# Fitting a helical minibinder to an SCP2 domain

Picture a phenylalanine on a beta strand, one aromatic ring in a site rich in hydrophobic side chains. It belongs to our target, an SCP2 domain-containing protein, and against it we place a 69-residue minibinder with two helices.

Here is the target: MESFTASNNIAANFTGEELKSEEIFSMMTEYLARGEGADLSDKVGAIFQFDVRAKKGGPIVGSWEIDLKSSPPSCKKGKSSGPDATFTMIDSDFEKVCMGTLNPQMAFMQGKMKIKGNLGKATKFTPELFPPPTEENIAKYAKAKL

And here is the starting binder: DDEDSEENEKFFEIILLVFAIIRLMVEVMMIRRNAESGGEDGEEAEKFIEEIEQEIDTIIGIIKELKKQ

Folding the sequences together gives this model.
């Protein structure tokens, strides 16, 4: 009961007066602050801004920057000075996408998510930043994928 | 042009993978917070976290292969 309640506590702690996105971005801030995603900047190389509305048709009530370009990477509240892409959606849809109950492509096609920017130009993912696939790396990734 | 259509498909695939990374980061922190508040075995929680972090690396690798061609 306690472990299931912990998952539901995120939903229960976010009443209609607070954004569920606040807790989600707080977790991302904590994750990155612990140093666990330190190499994401070399691997992703992009800055994202997320603008959240409380309800459809309402104003943006919260903004967060996820900087996976700088070293160290960070997630912080506020608008980015130079985002490569900006995502806009209502809080409940953002939660659903982050929890895996709403497909991001479907959200975009249904008009629930708006995207401004050009991730293709801004995110210069290059294979040179990873070691070439060896038999050991391929076996490891194939096992994890299966 | 076919390049424009291919760029759009790559764009959506990158978006899906970015949100998958976000979801996995959130899952790691939920597991950690639950283990700390519940007094459960921290070694078991860290084992699950290691598996999730390997999945993040796998997703990043998929993103890089998609940009390769």
């Amino acid at each position: 009961m306690e472990s299931f309640t912990a998952s539901n506590n995120i939903a229960a702690n976010f009443t209609g007066e607070e954004l569920k996105s606040e807790e989600i971005f707080s977790m991302m801030t904590e994750y990155l602050a612990r140093g666990e995603g330190a190499d994401l900047s070399d691997k992703v190389g992009a800055i994202f801004q997320f603008d959240v509305r409380a309800k459809k048709g309402g104003p943006i009530v919260g903004s967060w920057e996820i900087d996976l370009k700088s070293s160290p990477p960070s997630c912080k509240k506020g608008k980015s000075s130079g985002p490569d892409a900006t995502f806009t959606m209502i809080d409940s849809d953002f939660e659903k996408v982050c929890m895996g109950t709403l497909n991001p492509q479907m959200a975009f096609m249904q008009g629930k998510m708006k995207i401004k920017g050009n991730l293709g130009k801004a995110t210069k993912f290059t294979p040179e930043l990873f070691p070439p696939p060896t038999e050991e790396n391929i076996a490891k990734y194939a096992k994890a994928k299966l | 042009d076919d390049e424009d259509s291919e760029e759009n498909e790559k764009f959506f695939e990158i978006i899906l993978l970015v949100f998958a990374i976000i979801r996995l980061m959130v899952e790691v922190m939920m597991i950690r917070r639950n283990a700390e508040s519940g007094g459960e075995d921290g070694e078991e929680a860290e084992k699950f976290i290691e598996e999730i972090e390997q999945e993040i690396d796998t997703i990043i690798g998929i993103i890089k292969e998609l940009k390769k061609q």

That ring is target Phe50, and binder Phe19 and Ile22 rest against it. Every structure and binding outcome here is computed, with nothing measured. Each mutant is made from, and compared with, the best design so far, which I call the working design.

## Along the first helix

We begin with p.Glu9Arg, at a glutamate with no steady target contact. Bearing this substitution, the binder is predicted to bind more strongly, and the mutant becomes the working design. The arginine finds no steady partner either, but the pose shifts and binder Arg33 meets target Met27, so the benefit may be indirect.

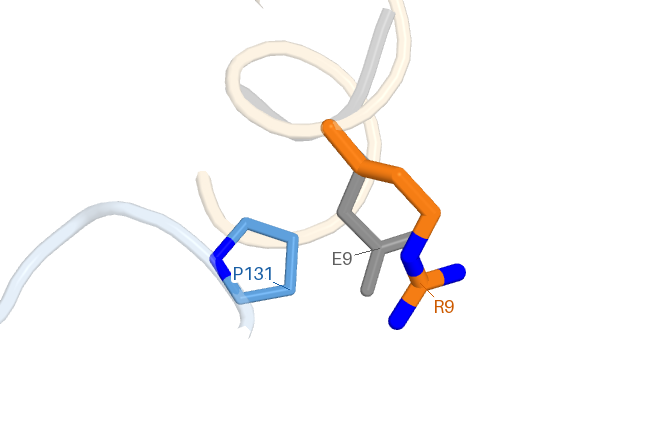
Here is p.Glu9Arg near target Pro131, with the old binder overlaid on the new pose, the old side chain gray, the new orange and the target blue. The close-ups each come from a single predicted structure, whose polar contacts are dashed; the text follows the consensus of the predictions, so the two can differ.

Next, p.Glu36Asp shortens a side chain that grazes target Arg34. Our model estimates that binding hardly changes, so we keep the glutamate. Aspartate loses that faint contact, which probably contributes little.

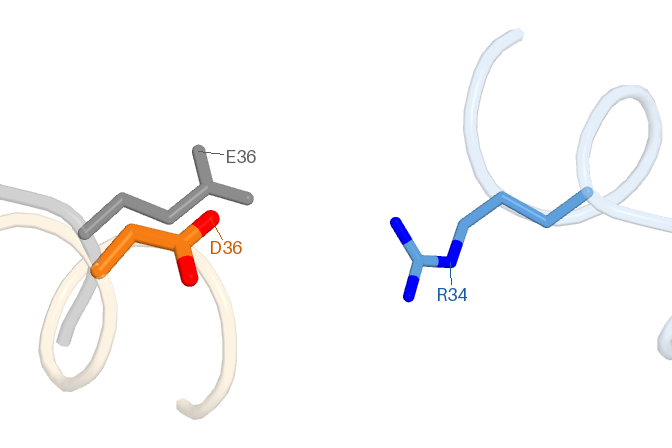
We see p.Glu36Asp beside target Arg34.

Now we pair p.Asn8Ser with p.Phe19Arg. The asparagine touches target Leu129, while the phenylalanine nestles among target Phe50, Phe87, Val97, Pro104 and Met113. The predicted outcome for engagement is a large loss, and we keep neither edit. No reliable pose emerges. Burying a charge among those hydrophobic groups is the likely cost, though the edits are not tested separately.

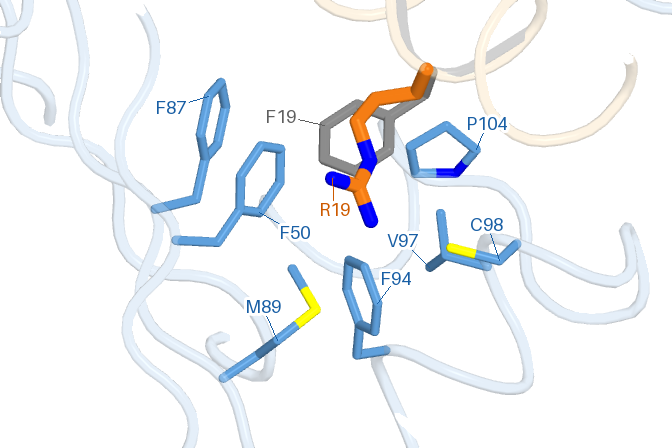
Laid onto the earlier pose, p.Phe19Arg appears among target Phe50, Phe87, Val97 and Pro104.

With p.Glu27Gln and p.Asn34Ala, we change two residues lacking steady target contacts. This mutant is a keeper, predicted to bind better. Neither new residue gains a partner, so contacts don't explain it; removing a charge or adding helix-friendly alanine might help.

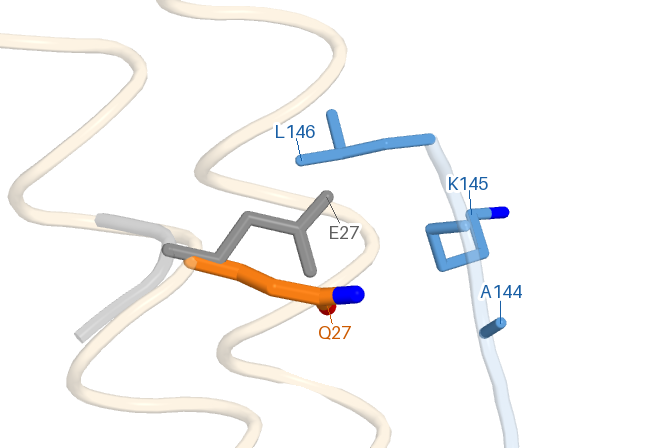
This view shows p.Glu27Gln with target Ala144, Lys145 and Leu146.

## Where helix meets helix

Consider p.Arg23Met with p.Arg33Gly. Binder Arg23 lies against target Cys98, Met99 and Gly100; binder Arg33 touches target Met27 and forms salt bridges with target Glu23 and Glu30. Modelled binding after these edits deteriorates sharply, and both arginines stay. The pose is uncertain, but glycine cannot make those bridges and may also loosen the helix.

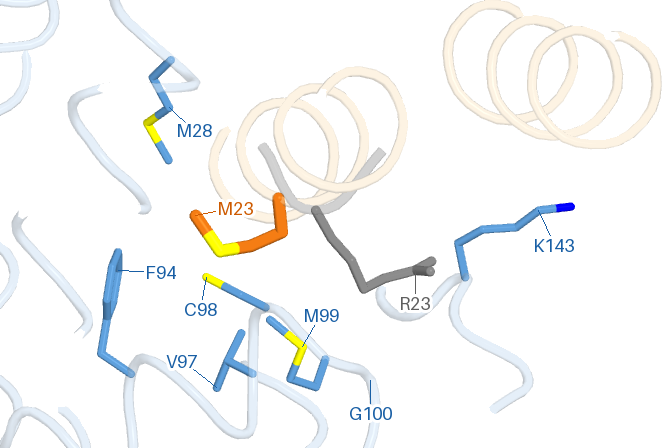
Here p.Arg23Met is drawn with target Cys98, Met99 and Gly100.

Then come p.Met25Gln and p.Met29Glu. Both methionines touch target Tyr31; the first also reaches target Leu40, the second target Met27 and Glu30. Predicted affinity declines steeply from the working design, which stands. The mutant cannot be placed with confidence, plausibly because polar groups cover this largely greasy surface poorly.

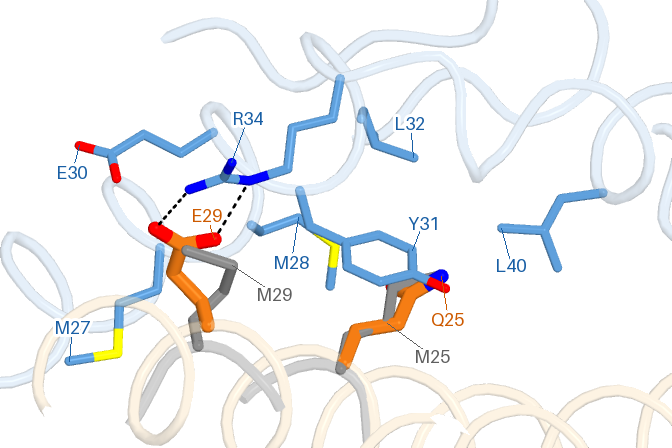
We see p.Met25Gln and p.Met29Glu around target Met27, Glu30, Tyr31 and Leu40.

## The hydrophobic centre and its edge

Take p.Phe19Tyr with p.Ile60Val. The phenylalanine occupies the cluster around target Phe50, and the isoleucine, on the second helix, touches target Leu40 and Lys43. Bearing these substitutions, the binder is expected to bind less strongly, so we pass. In a shifted pose, tyrosine keeps the ring's partners and adds target Phe94, but binder Val60 and Met25 both lose target Leu40. A buried hydroxyl or the thinner packing could be responsible.

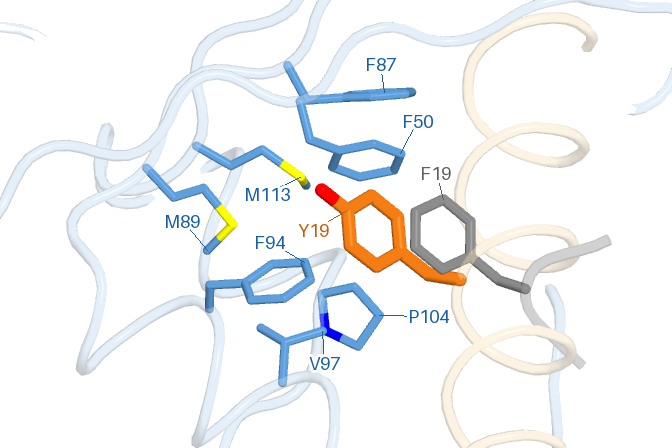
Target Phe50, Phe87, Phe94 and Met113 accompany p.Phe19Tyr.

Now p.Ile22Val trims a residue touching target Met28 and Phe50, while p.Gln27Asn shortens one with no steady partner. Our model estimates diminished binding, and we discard both. Valine keeps target Met28 but loses Phe50, and as the pose moves, binder Ile15 trades target Phe87 for Pro104. Valine may be too short here.

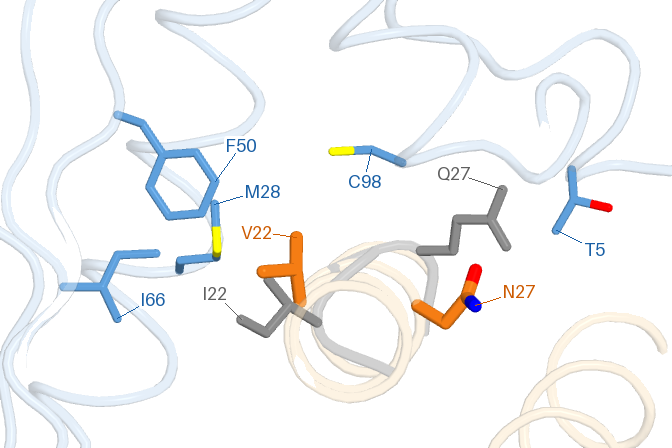
This overlay shows p.Ile22Val and p.Gln27Asn with target Met28, Phe50 and Ile66.

Near the first helix's start, we try p.Asn8Gln and p.Arg9Gln. The asparagine only brushes target Ala122, Thr123, Lys124 and Leu129; the arginine has no steady contact. The computed outcome for engagement is a loss, so neither edit survives. Neither glutamine holds the target, and in the shifted pose binder Arg33 leaves target Met27. That would fit an indirect role for binder Arg9.

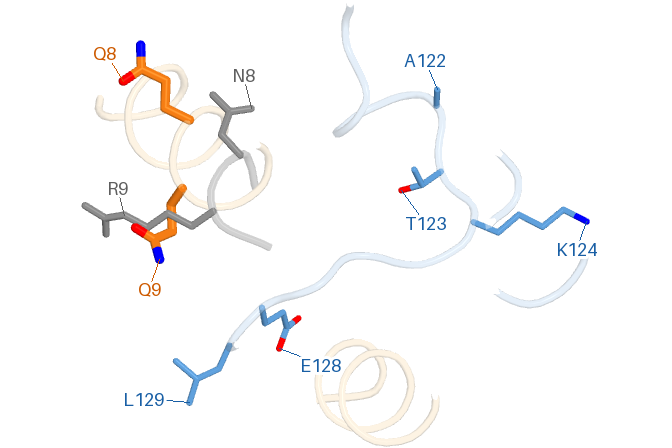
Here are p.Asn8Gln and p.Arg9Gln near target Ala122, Lys124 and Leu129.

Next, p.Ile22Leu revisits the contact with target Met28 and Phe50, alongside p.Gly39Ala at a loop position without steady contacts. This mutant is one to keep, with better predicted binding. Leucine retains both partners and adds target Ile66. Binder Phe11, Val26 and Ile63 gain target Phe48, Met28 and Lys43, respectively, though binder Met25 loses target Leu40. Leucine branches farther from the backbone and may fit better, but the alanine, despite lacking a partner, could contribute.

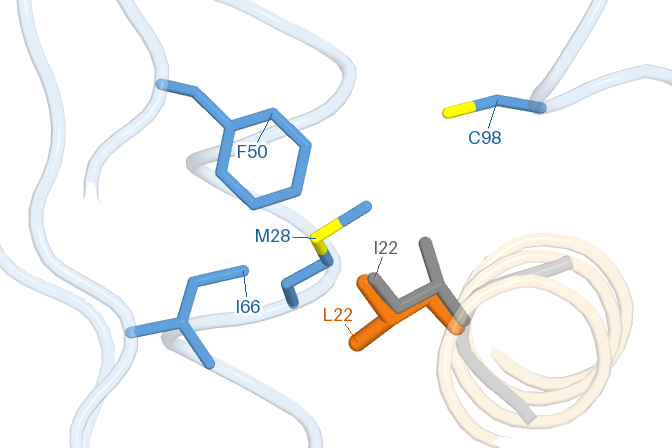
We see p.Ile22Leu among target Met28, Phe50, Ile66 and Cys98.

## The methionine patch and the charged rim

Now take p.Leu24Trp and p.Met25Ile. The leucine has no steady contact, while the methionine now rests on target Tyr31 and Leu32. Predicted binding after these edits deteriorates greatly, and we leave them behind. Tryptophan finds no partner, isoleucine swaps target Leu32 for Met28, and the pose shifts. Perhaps branched isoleucine cannot copy methionine's flexible reach, though tryptophan's bulk may also matter.

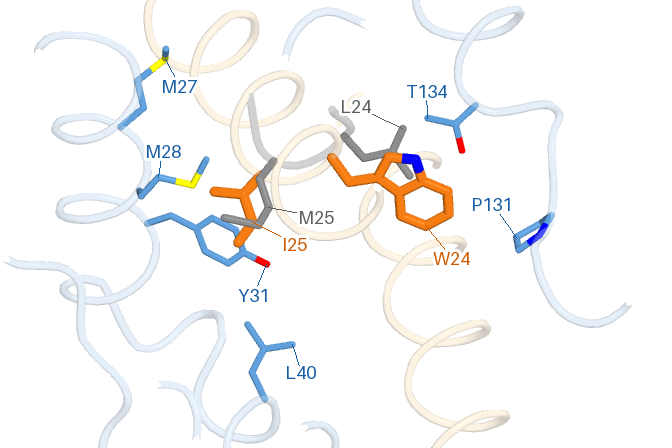
This overlay shows p.Leu24Trp and p.Met25Ile with target Met28, Tyr31 and Leu40.

We turn to p.Asp1Trp, at the unengaged terminus, and p.Met30Tyr, where methionine touches target Met27 and Met99. Computed affinity falls far below the working design's, so both are dropped. Tryptophan makes no steady contact, tyrosine keeps only target Met27, and binder Phe11 loses target Phe48 as the pose moves. A rigid ring may sit poorly between the target's methionines.

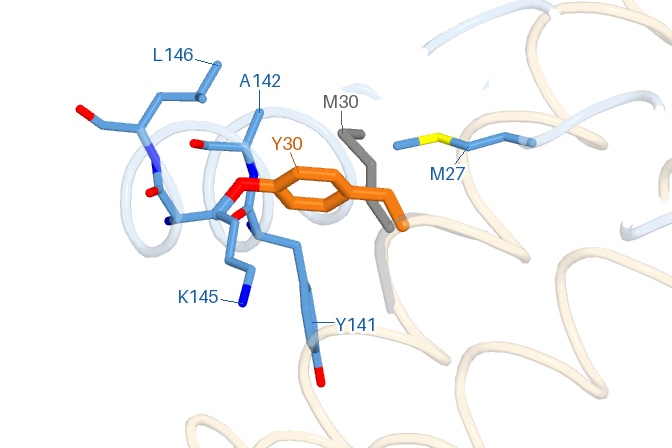
Here p.Met30Tyr is overlaid near target Met27, Tyr141 and Leu146.

On the second helix, we try p.Glu53Lys and p.Ile63Val. The glutamate sits near the like charge of target Glu36, and the isoleucine touches target Lys43 and Val44. The modelled outcome for engagement is a large loss; the working design stands. The lysine now meets target Ile138, and the valine target Pro127 and Phe130. These different partners suggest a displaced helix, outweighing any relief of repulsion.

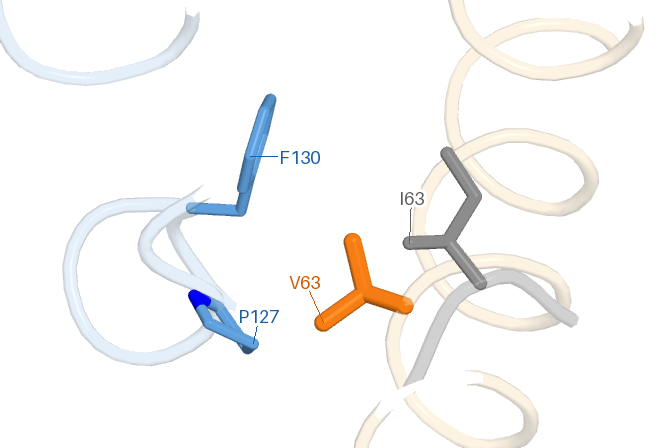
This overlay shows p.Ile63Val with target Pro127 and Phe130.

Next come p.Arg32Trp and p.Glu55Trp. The arginine lies against target Arg34 despite their shared charge, and the glutamate skims target Lys143 and Lys145. Our model estimates greatly diminished binding, so we adopt neither. Binder Trp32 still touches target Arg34, Trp55 finds no steady partner, and in the altered pose binder Phe11 loses target Phe48 and Ala85. Bulky rings may be ill-suited to this charged rim.

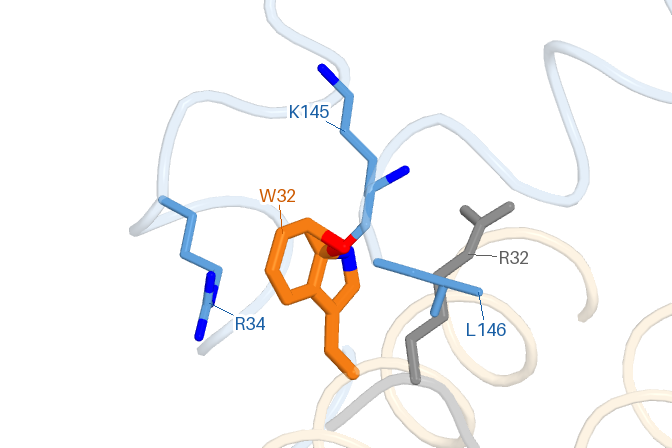
We see p.Arg32Trp overlaid beside target Arg34, Lys145 and Leu146.

With p.Asp1Gly and p.Met25His, we change the free terminus and the methionine touching target Tyr31 and Leu32. The predicted outcome is a large loss of engagement, and neither edit stays. Glycine gains no partner, while histidine exchanges target Leu32 for Met28. Glutamine, isoleucine and histidine together suggest that this position needs a long, flexible, nonpolar chain, although each comes with another edit.

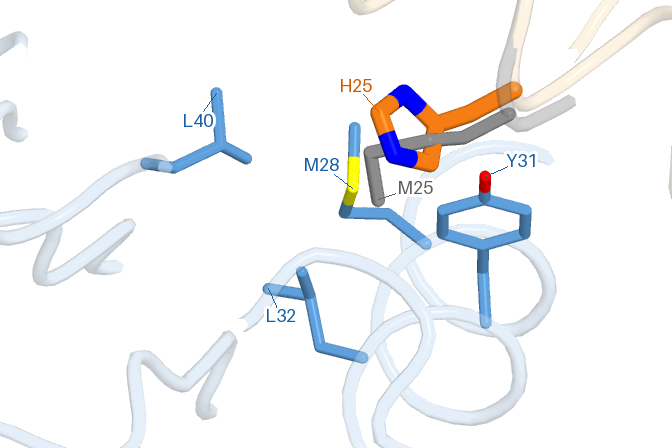
Target Met28, Tyr31, Leu32 and Leu40 appear with p.Met25His.

Consider p.Met30Phe with p.Lys67Trp. The methionine touches target Met27 and Met99; the lysine hydrogen-bonds to the backbone of target Lys43 and Val44. This mutant is one to drop, predicted to bind far worse. Phenylalanine keeps both partners, but tryptophan bonds only to target Lys43, and binder Phe11 loses target Phe48. The missing bond, the stiffer ring at binder position 30, or both may explain it.

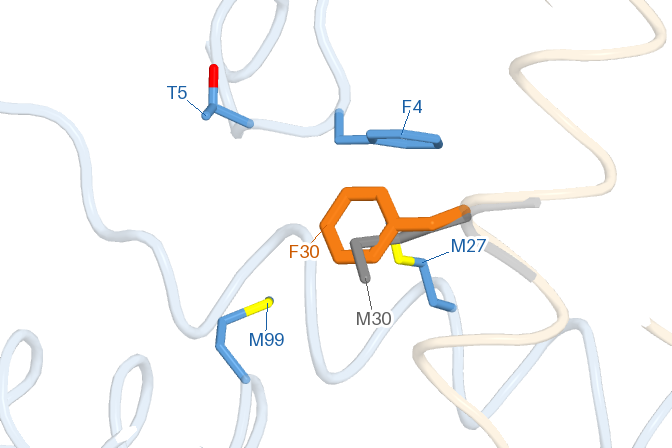
Here is p.Met30Phe beside target Met27 and Met99.

## The whole interface

The best design carries p.Glu9Arg, p.Ile22Leu, p.Glu27Gln, p.Asn34Ala and p.Gly39Ala. Its interface is confidently modelled, and it is predicted to bind far better than the start.

Its sequence is: DDEDSEENRKFFEIILLVFAILRLMVQVMMIRRAAESGAEDGEEAEKFIEEIEQEIDTIIGIIKELKKQ

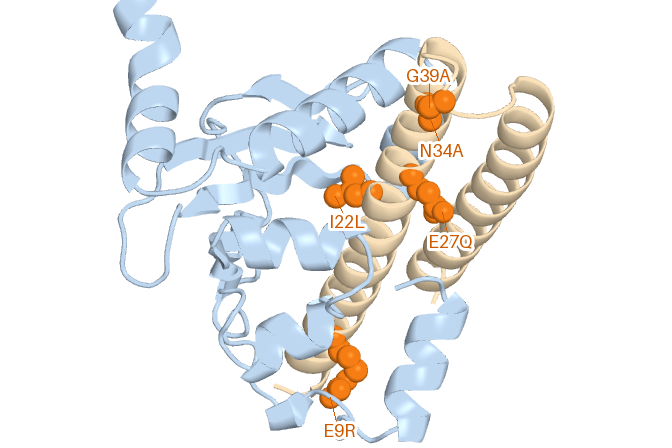
The final complex shows the target in pale blue and the binder in pale orange, with side chains changed from the start as orange spheres.

So what does this target want? The predictions favor a hydrophobic first helix, with binder Phe11 against target Phe48, and binder Phe19 and Leu22 against target Phe50. They favor flexible methionines at binder positions 25, 29 and 30, covering target Tyr31 and Met27. Around that centre, binder Arg33 pairs with target Glu23 and Glu30, binder Arg23 meets target Cys98 and Met99, and binder Arg9 now bonds to the backbone of target Leu129. On the second helix, binder Ile60 and Ile63 supply packing, and Lys67 hydrogen bonds, around target Lys43.

With the caution that most edits come in pairs, the predictions argue against charge or a hydroxyl at binder position 19, a shorter chain at 22, polar groups at 25 and 29, rings at 30, and tryptophans along the charged rim.